The target is a bacterial coenzyme Q-binding protein COQ10 START domain-containing protein: MANVTVYRTIHSPIEKVWESWDDFGGIYKFNPNLKHSRLIDGSQATGAGAKRQCDISDGKNWIREEVLEYVPHKSMKINIYEGTMPLKSAIATLRFRRVTANRTEVSMAMDFEPKMGLLGKLMLPMMKPKFRGMLNSLLEGNDAFVTQGQLANAV

The starting design is an 87-residue minibinder: SFSGINLTPEQRERLEEMLADLRELENMAADAGEDEQLDGVRRAIRVAEALLDGDEDYDYDEKGEELASVLLNGPAADFRAMRDFLQ

Folding the sequences together gives this model.
């Protein structure tokens, strides 16, 4: 099991930061790695059991995600349970911490096992930086969205 | 043991596709300066070549046998997905 964790402090109250992530089907609005996203399988809009599909900006890859654990204004654990990525398993954990009334720390941890057995494990030193870059871009997009209303690039 | 294995035409085609993806991963590892990763990918390439050639003399150690199993039993699409992810 491999891990990557990224952090960002956003100059916004925790309630506003949380609200942006709580729009579960709308992550494409601030995630520049995505072309689009939507709720699927008739799932509820938020909370444990909410499900989404995220279409990757390359136009050919996608992932499906389900909220496993949900603690408002504190954390969200998301299972990436299906998709075209080279992942045997993947869990994303969001954590939110009020630093001050107007500053929120967001952390995002990805715990994953690659496909391809031994060969996939050999690829981990290249996979981790790629994931770290994608997650940092996501938090940067979230910051711009929450603080400036800026949408991620349309492609 | 995988020594001298006979591949069906379908197994051969799949393995050649996987080998092509491995050579692209080799190029990426070489360009990144990732020496241990490069060595590991090159070992996988040598195992794939031995399987394709039906090499009766290739010395499959424990890691070589594990790599052979991944190559013969794994979906070719996983190798393409890894290549695409790392591009």
């Amino acid at each position: 099991m491999a891990n990557v964790t990224v952090y960002r402090t956003i100059h916004s109250p925790i309630e506003k930061v949380w609200e942006s992530w709580d729009d579960f089907g709308g992550i494409y609005k601030f995630n520049p790695n995505l072309k689009h996203s939507r709720l699927i399988d008739g799932s509820q809009a938020t909370g444990a059991g909410a499900k989404r599909q995220c279409d990757i900006s390359d136009g050919k890859n996608w992932i499906r995600e389900e909220v496993l654990e949900y603690v408002p204004h504190k954390s969200m654990k998301i299972n990436i349970y299906e998709g075209t990525m080279p992942l045997k398993s993947a869990i994303a954990t969001l954590r939110f911490r009020r630093v001050t009334a107007n500053r929120t720390e967001v952390s995002m941890a990805m715990d994953f096992e690659p496909k391809m057995g031994l060969l996939g494990k050999l690829m981990l030193p290249m996979m981790k930086p790629k994931f770290r870059g994608m997650l940092n871009s996501l938090l940067e997009g979230n910051d711009a969205f929450v603080t400036q209303g800026q949408l991620a690039n349309a492609v | 043991s995988f020594s001298g294995i006979n591949l069906t035409p379908e197994q051969r085609e799949r393995l050649e596709e996987m080998l092509a993806d491995l050579r692209e991963l080799e190029n990426m590892a070489a360009d990144a300066g990732e020496d241990e990763q490069l060595d590991g990918v090159r070992r996988a390439i040598r195992v794939a070549e031995a399987l394709l050639d039906g090499d009766e003399d290739y010395d499959y150690d424990e890691k070589g046998e594990e790599l052979a199993s991944v190559l013969l039993n794994g979906p070719a699409a996983d190798f393409r997905a890894m290549r695409d992810f790392l591009q």

The site is largely hydrophobic. The target's Leu118, Leu119, Leu122, Met123, Met126, Met127, Phe131 and Met134 lie in helices, beside loops carrying Met85, Pro86 and Met116. Lys60, Lys115 and Lys130 add positive charge.

All structures and effects here come from computer prediction, and none is measured. Each round makes replacements in the reference, the best binder so far, which changes only when improved upon.

Round 1. What do K63Y in helix 3 and F85Q in helix 4 do?

Result: The design is predicted to bind far worse, and no reliable pose emerges. The binder's Phe85 had nestled among the target's Met85, Pro86, Met127, Lys130, Phe131 and Met134. Polar glutamine probably suits that pocket poorly, though Tyr63 may share the blame.

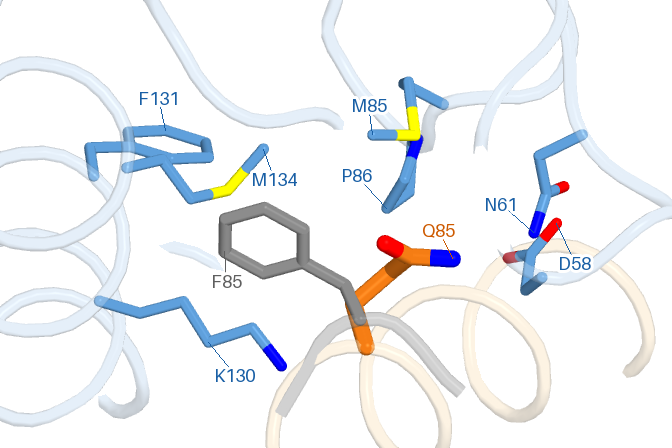
F85Q near the target's Met85, Phe131 and Met134, with the old side chain gray, the new one orange and target residues blue. Here and below, any dashes link polar atoms that lie close in one sampled model; only those that persist from model to model count as bonds in the text.

Round 2. How does F85L fare alone?

Result: It is predicted to bind better and becomes the reference. Leucine gives up the target's Met85 and Met134 but keeps Pro86, Met127, Lys130 and Phe131, while the binder's helix 1 gains contacts. A smaller hydrophobic side chain may let the binder settle differently.

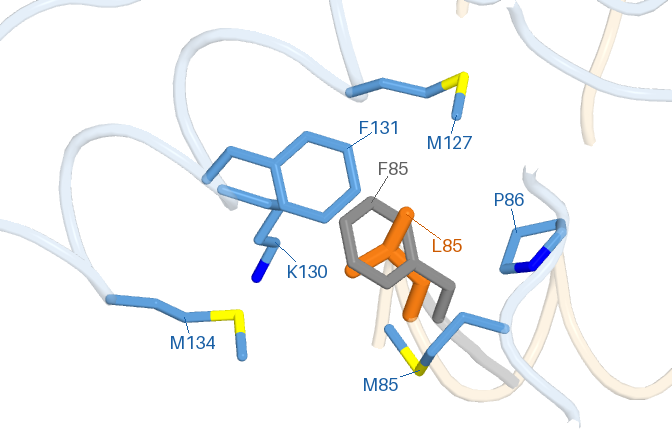
F85L among the target's Pro86, Met127, Lys130 and Phe131.

Round 3. What follows from L67K in helix 3 with Q87R at the binder's end?

Result: Predicted binding is worse. Lysine loses the contacts leucine made with the target's Leu118 and Leu119. Arginine keeps the backbone hydrogen bond to the target's Lys130 but brings positive charge near Lys60. Either could be costly.

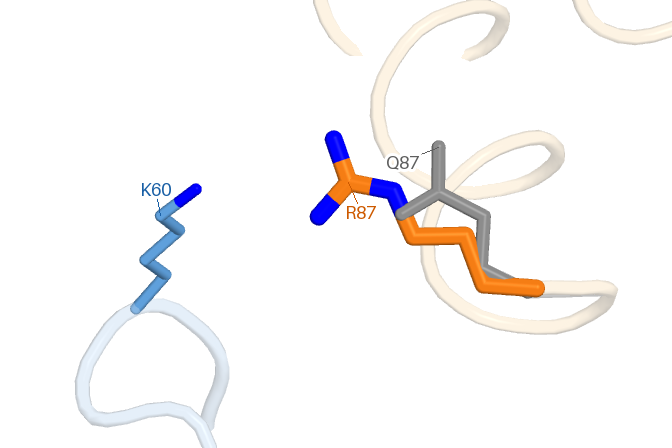
Q87R and the target's Lys60.

Round 4. What about G74V, in a binder loop?

Result: This design is expected to bind worse. Valine reaches the target's Met116, where glycine had no stable partner, but the binder's Met18 loses Leu119 and Met123. The loop may need glycine's flexibility.

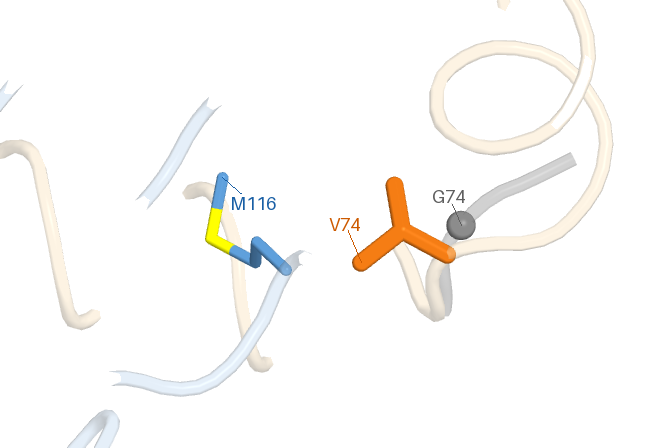
G74V beside the target's Met116.

Round 5. How do Q37A in helix 2 and K63E in helix 3 fare?

Result: The pair is predicted to bind better, and both are carried forward. Alanine sacrifices a hydrogen bond to the target's Leu122 backbone and touches Met126, as the binder's Ala29 and Glu34 now do too. Position 63 stays against the target's Leu118. Shortening residue 37 may make room around Met126, but neither replacement is tested alone.

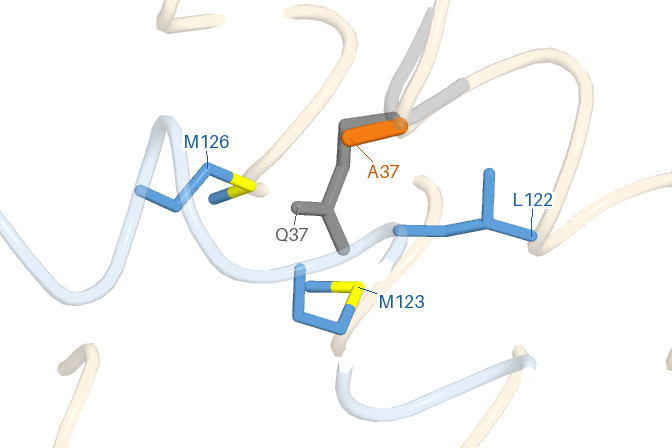
Q37A near the target's Leu122, Met123 and Met126, with the old binder overlaid on the new pose.

Round 6. What happens with E66K in helix 3 and L86Q in helix 4?

Result: Modelled binding gets worse. Lysine still touches the target's Leu118, while glutamine keeps Met126 but loses Met127. A polar group among methionines is a plausible cost, as is the charge reversal.

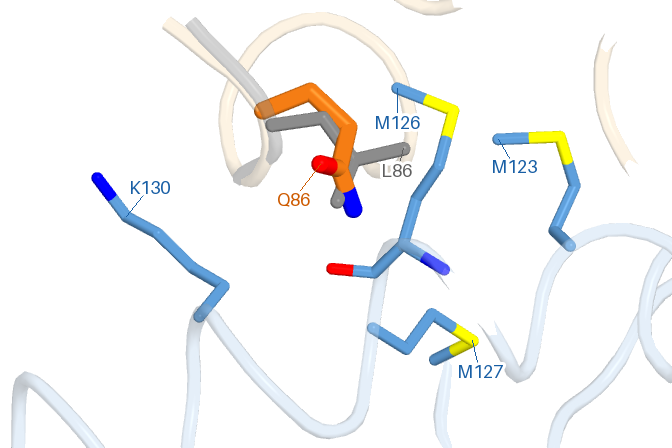
L86Q near the target's Met126 and Met127.

Round 7. What comes of combining E34K, E63L, E66R and L67V?

Result: The combination is predicted to bind far worse. In a binder loop, Lys34 still meets the target's Pro125 and Met126. In helix 3, Leu63 keeps the target's Leu118, but Arg66 loses it and Val67 only grazes it. Thinner packing may contribute, along with a positive shift in charge facing a lysine-bearing site.

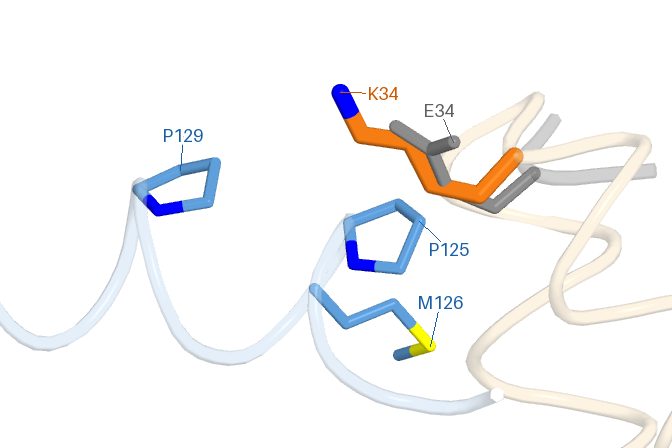
E34K by the target's Pro125, Met126 and Pro129.

Round 8. How about A29R, E63P, A81S and L85F together?

Result: They are predicted to bind worse. Arg29 keeps the target's Met126, Ser81 hydrogen-bonds to the Thr84 backbone, and Phe85 reaches Met134. However, Pro63 hardly meets the target's Leu118, and the binder's Glu34 loses Pro125 and Met126. Proline may disturb helix 3, outweighing the gains.

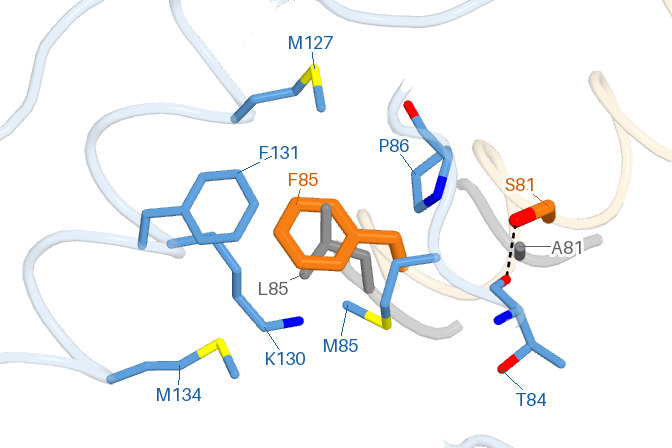
L85F and A81S near the target's Thr84, Pro86, Phe131 and Met134.

Round 9. What do R43Y in helix 2 and E66R do?

Result: Binding is computed to be worse. Neither residue at position 43 holds a target contact. Arg66 again leaves the target's Leu118, and the binder's Leu67 and Val70 lose Leu118 and Met116 respectively, suggesting that helix 3 sits less snugly.

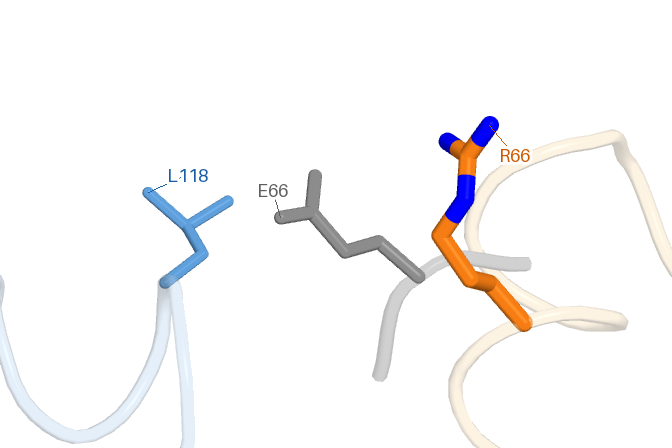
E66R and the target's Leu118.

Round 10. And E66Q alone?

Result: Predicted binding is about the same, so the reference stays. Glutamine lies against the target's Leu118 as glutamate did, suggesting that negative charge is dispensable here.

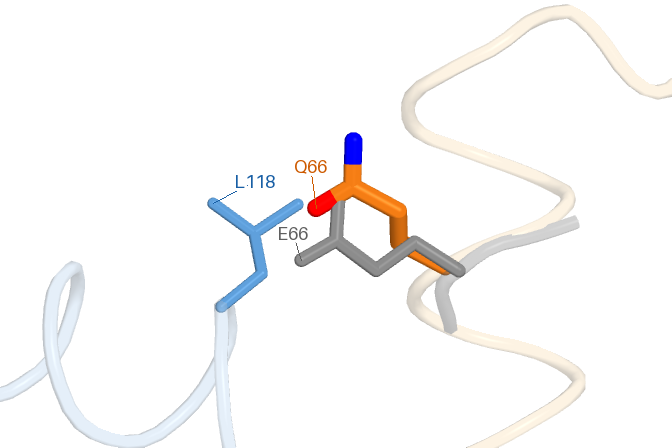
E66Q and the target's Leu118.

Round 11. What follows from A81V and L85V, both in helix 4?

Result: The design is expected to bind worse. Val81 adds the target's Met85 to its Pro86 contact, but Val85 loses Met127, Lys130 and Phe131. Valine is probably too short for the pocket, and its branching is also less suited to a helix.

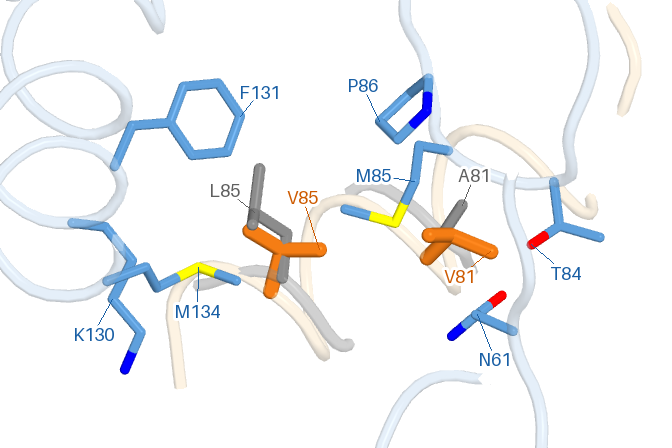
L85V and A81V near the target's Met85, Pro86 and Phe131.

Round 12. How do L67F in helix 3 and M82F in helix 4 fare?

Result: Together they are predicted to bind worse. Phe67 extends beyond the target's Leu118 to Leu119 and Leu122. Phe82 keeps methionine's partners and adds the target's Pro114, Lys115 and Gly120. These richer contacts do not explain the decline.

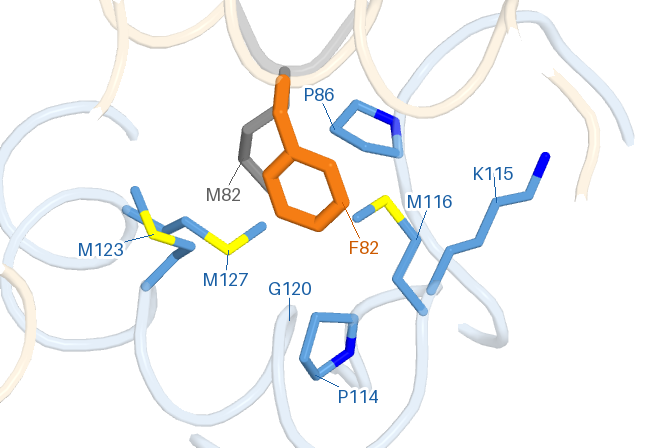
M82F among the target's Pro86, Pro114, Met116, Met123 and Met127.

Round 13. What happens with E63D, D78E, M82L and L85F?

Result: The prediction is for worse binding. Asp63 keeps the target's Leu118 and Phe85 reaches further into its pocket, but Glu78 loses the salt bridge to the target's Lys115, and Leu82 loses Met116. A looser hold on that target loop may be responsible.

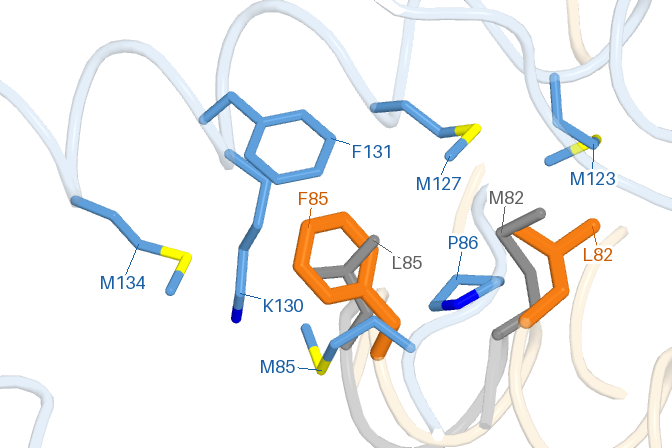
L85F and M82L near the target's Pro86, Met123, Met127 and Phe131.

Round 14. What about L22T in helix 1 with E34Q?

Result: Little changes in predicted binding, and neither is kept. Threonine gives up only a glancing contact with the target's Leu119. Glutamine preserves those with Pro125 and Met126, which apparently need no charge.

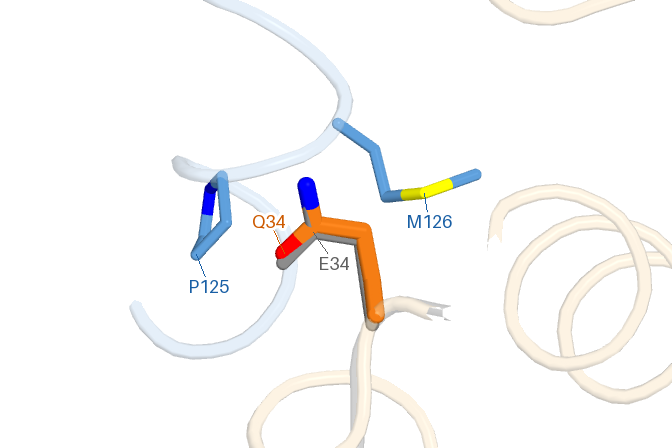
E34Q by the target's Pro125 and Met126.

Round 15. How does L85K fare alone?

Result: It is predicted to bind far worse. Lysine touches only the target's Pro86, abandoning Met85, Met127, Lys130 and Phe131. Burying a charge in this oily pocket, beside another lysine, is probably too costly.

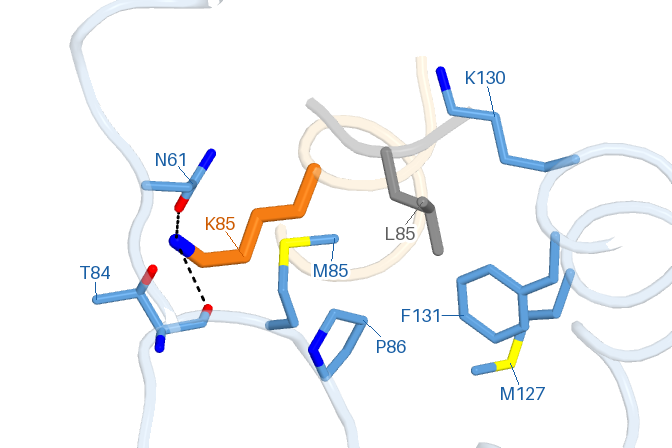
L85K near the target's Pro86, Met127, Lys130 and Phe131.

Round 16. What comes of A20E, F79V, M82F and L85F?

Result: This design is predicted to bind better, and all four enter the reference. Glu20 has no stable target contact, and Val79 only brushes the target's Met116 and Leu119. Phe82 spreads from the target's Pro114 to Met127, while Phe85 adds Pro86 and Met134. Both phenylalanines appeared in poorer designs, so context seems to matter. Shrinking position 79 may make room for Phe82, though no round isolates this.

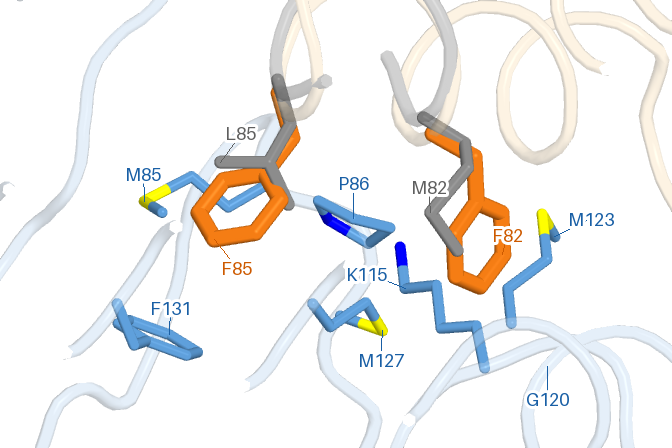
M82F and L85F among the target's Pro86, Met123, Met127 and Phe131.

Round 17. What does D84R in helix 4 do?

Result: Predicted binding is essentially unchanged, and aspartate stays. Arginine loses a salt bridge to the target's Lys60 and a hydrogen bond to Asn61, but also removes a negative charge near Asp58. These effects may cancel.

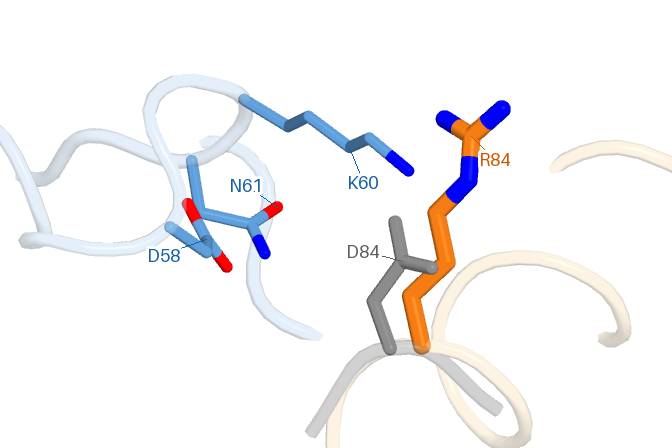
D84R near the target's Asp58, Lys60 and Asn61.

The best design overall comes from round 16. It carries A20E, Q37A, K63E, F79V and M82F, with position 85 back to phenylalanine. It has a confidently modelled interface and is predicted to bind far better than the start.

Its sequence is: SFSGINLTPEQRERLEEMLEDLRELENMAADAGEDEALDGVRRAIRVAEALLDGDEDYDYDEEGEELASVLLNGPAADVRAFRDFLQ

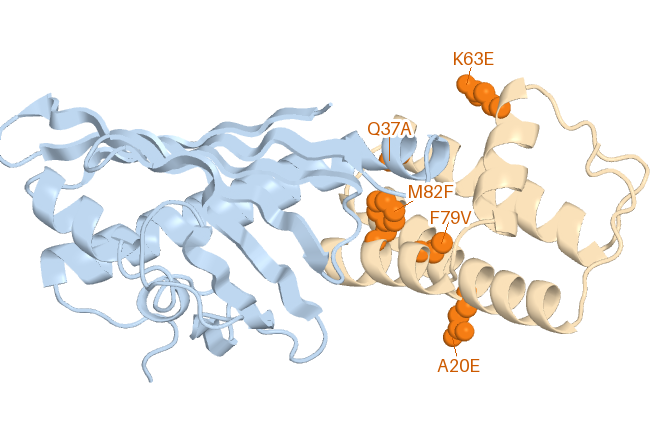
The final complex, with the target pale blue, the binder pale orange and side chains that differ from the start as orange spheres.

The predictions favor a hydrophobic face on the binder's helix 4. Position 85 wants leucine or phenylalanine, depending on its neighbours, against the target's Met127 and Phe131. Phenylalanine at 82, accompanied by valine at 79, spans the target's Met116, Met123 and Met127. The binder's Leu86 covers Met126 and Met127, and its Asp78 pairs with the target's Lys115.

Around this core, the favored design sets Leu67 against the target's Leu118 and Leu119, and small Ala29 and Ala37 against Met126. Binder positions 34 and 66 appear to accept glutamine, and 84 tolerates either charge.

The clearest things to avoid are lysine at binder position 85 and valine in place of Gly74. Evidence from combined replacements also argues against glutamine or valine at 85, departing from Leu67 or Leu86, and positive charge at 66. Extra contacts alone do not guarantee better predicted binding.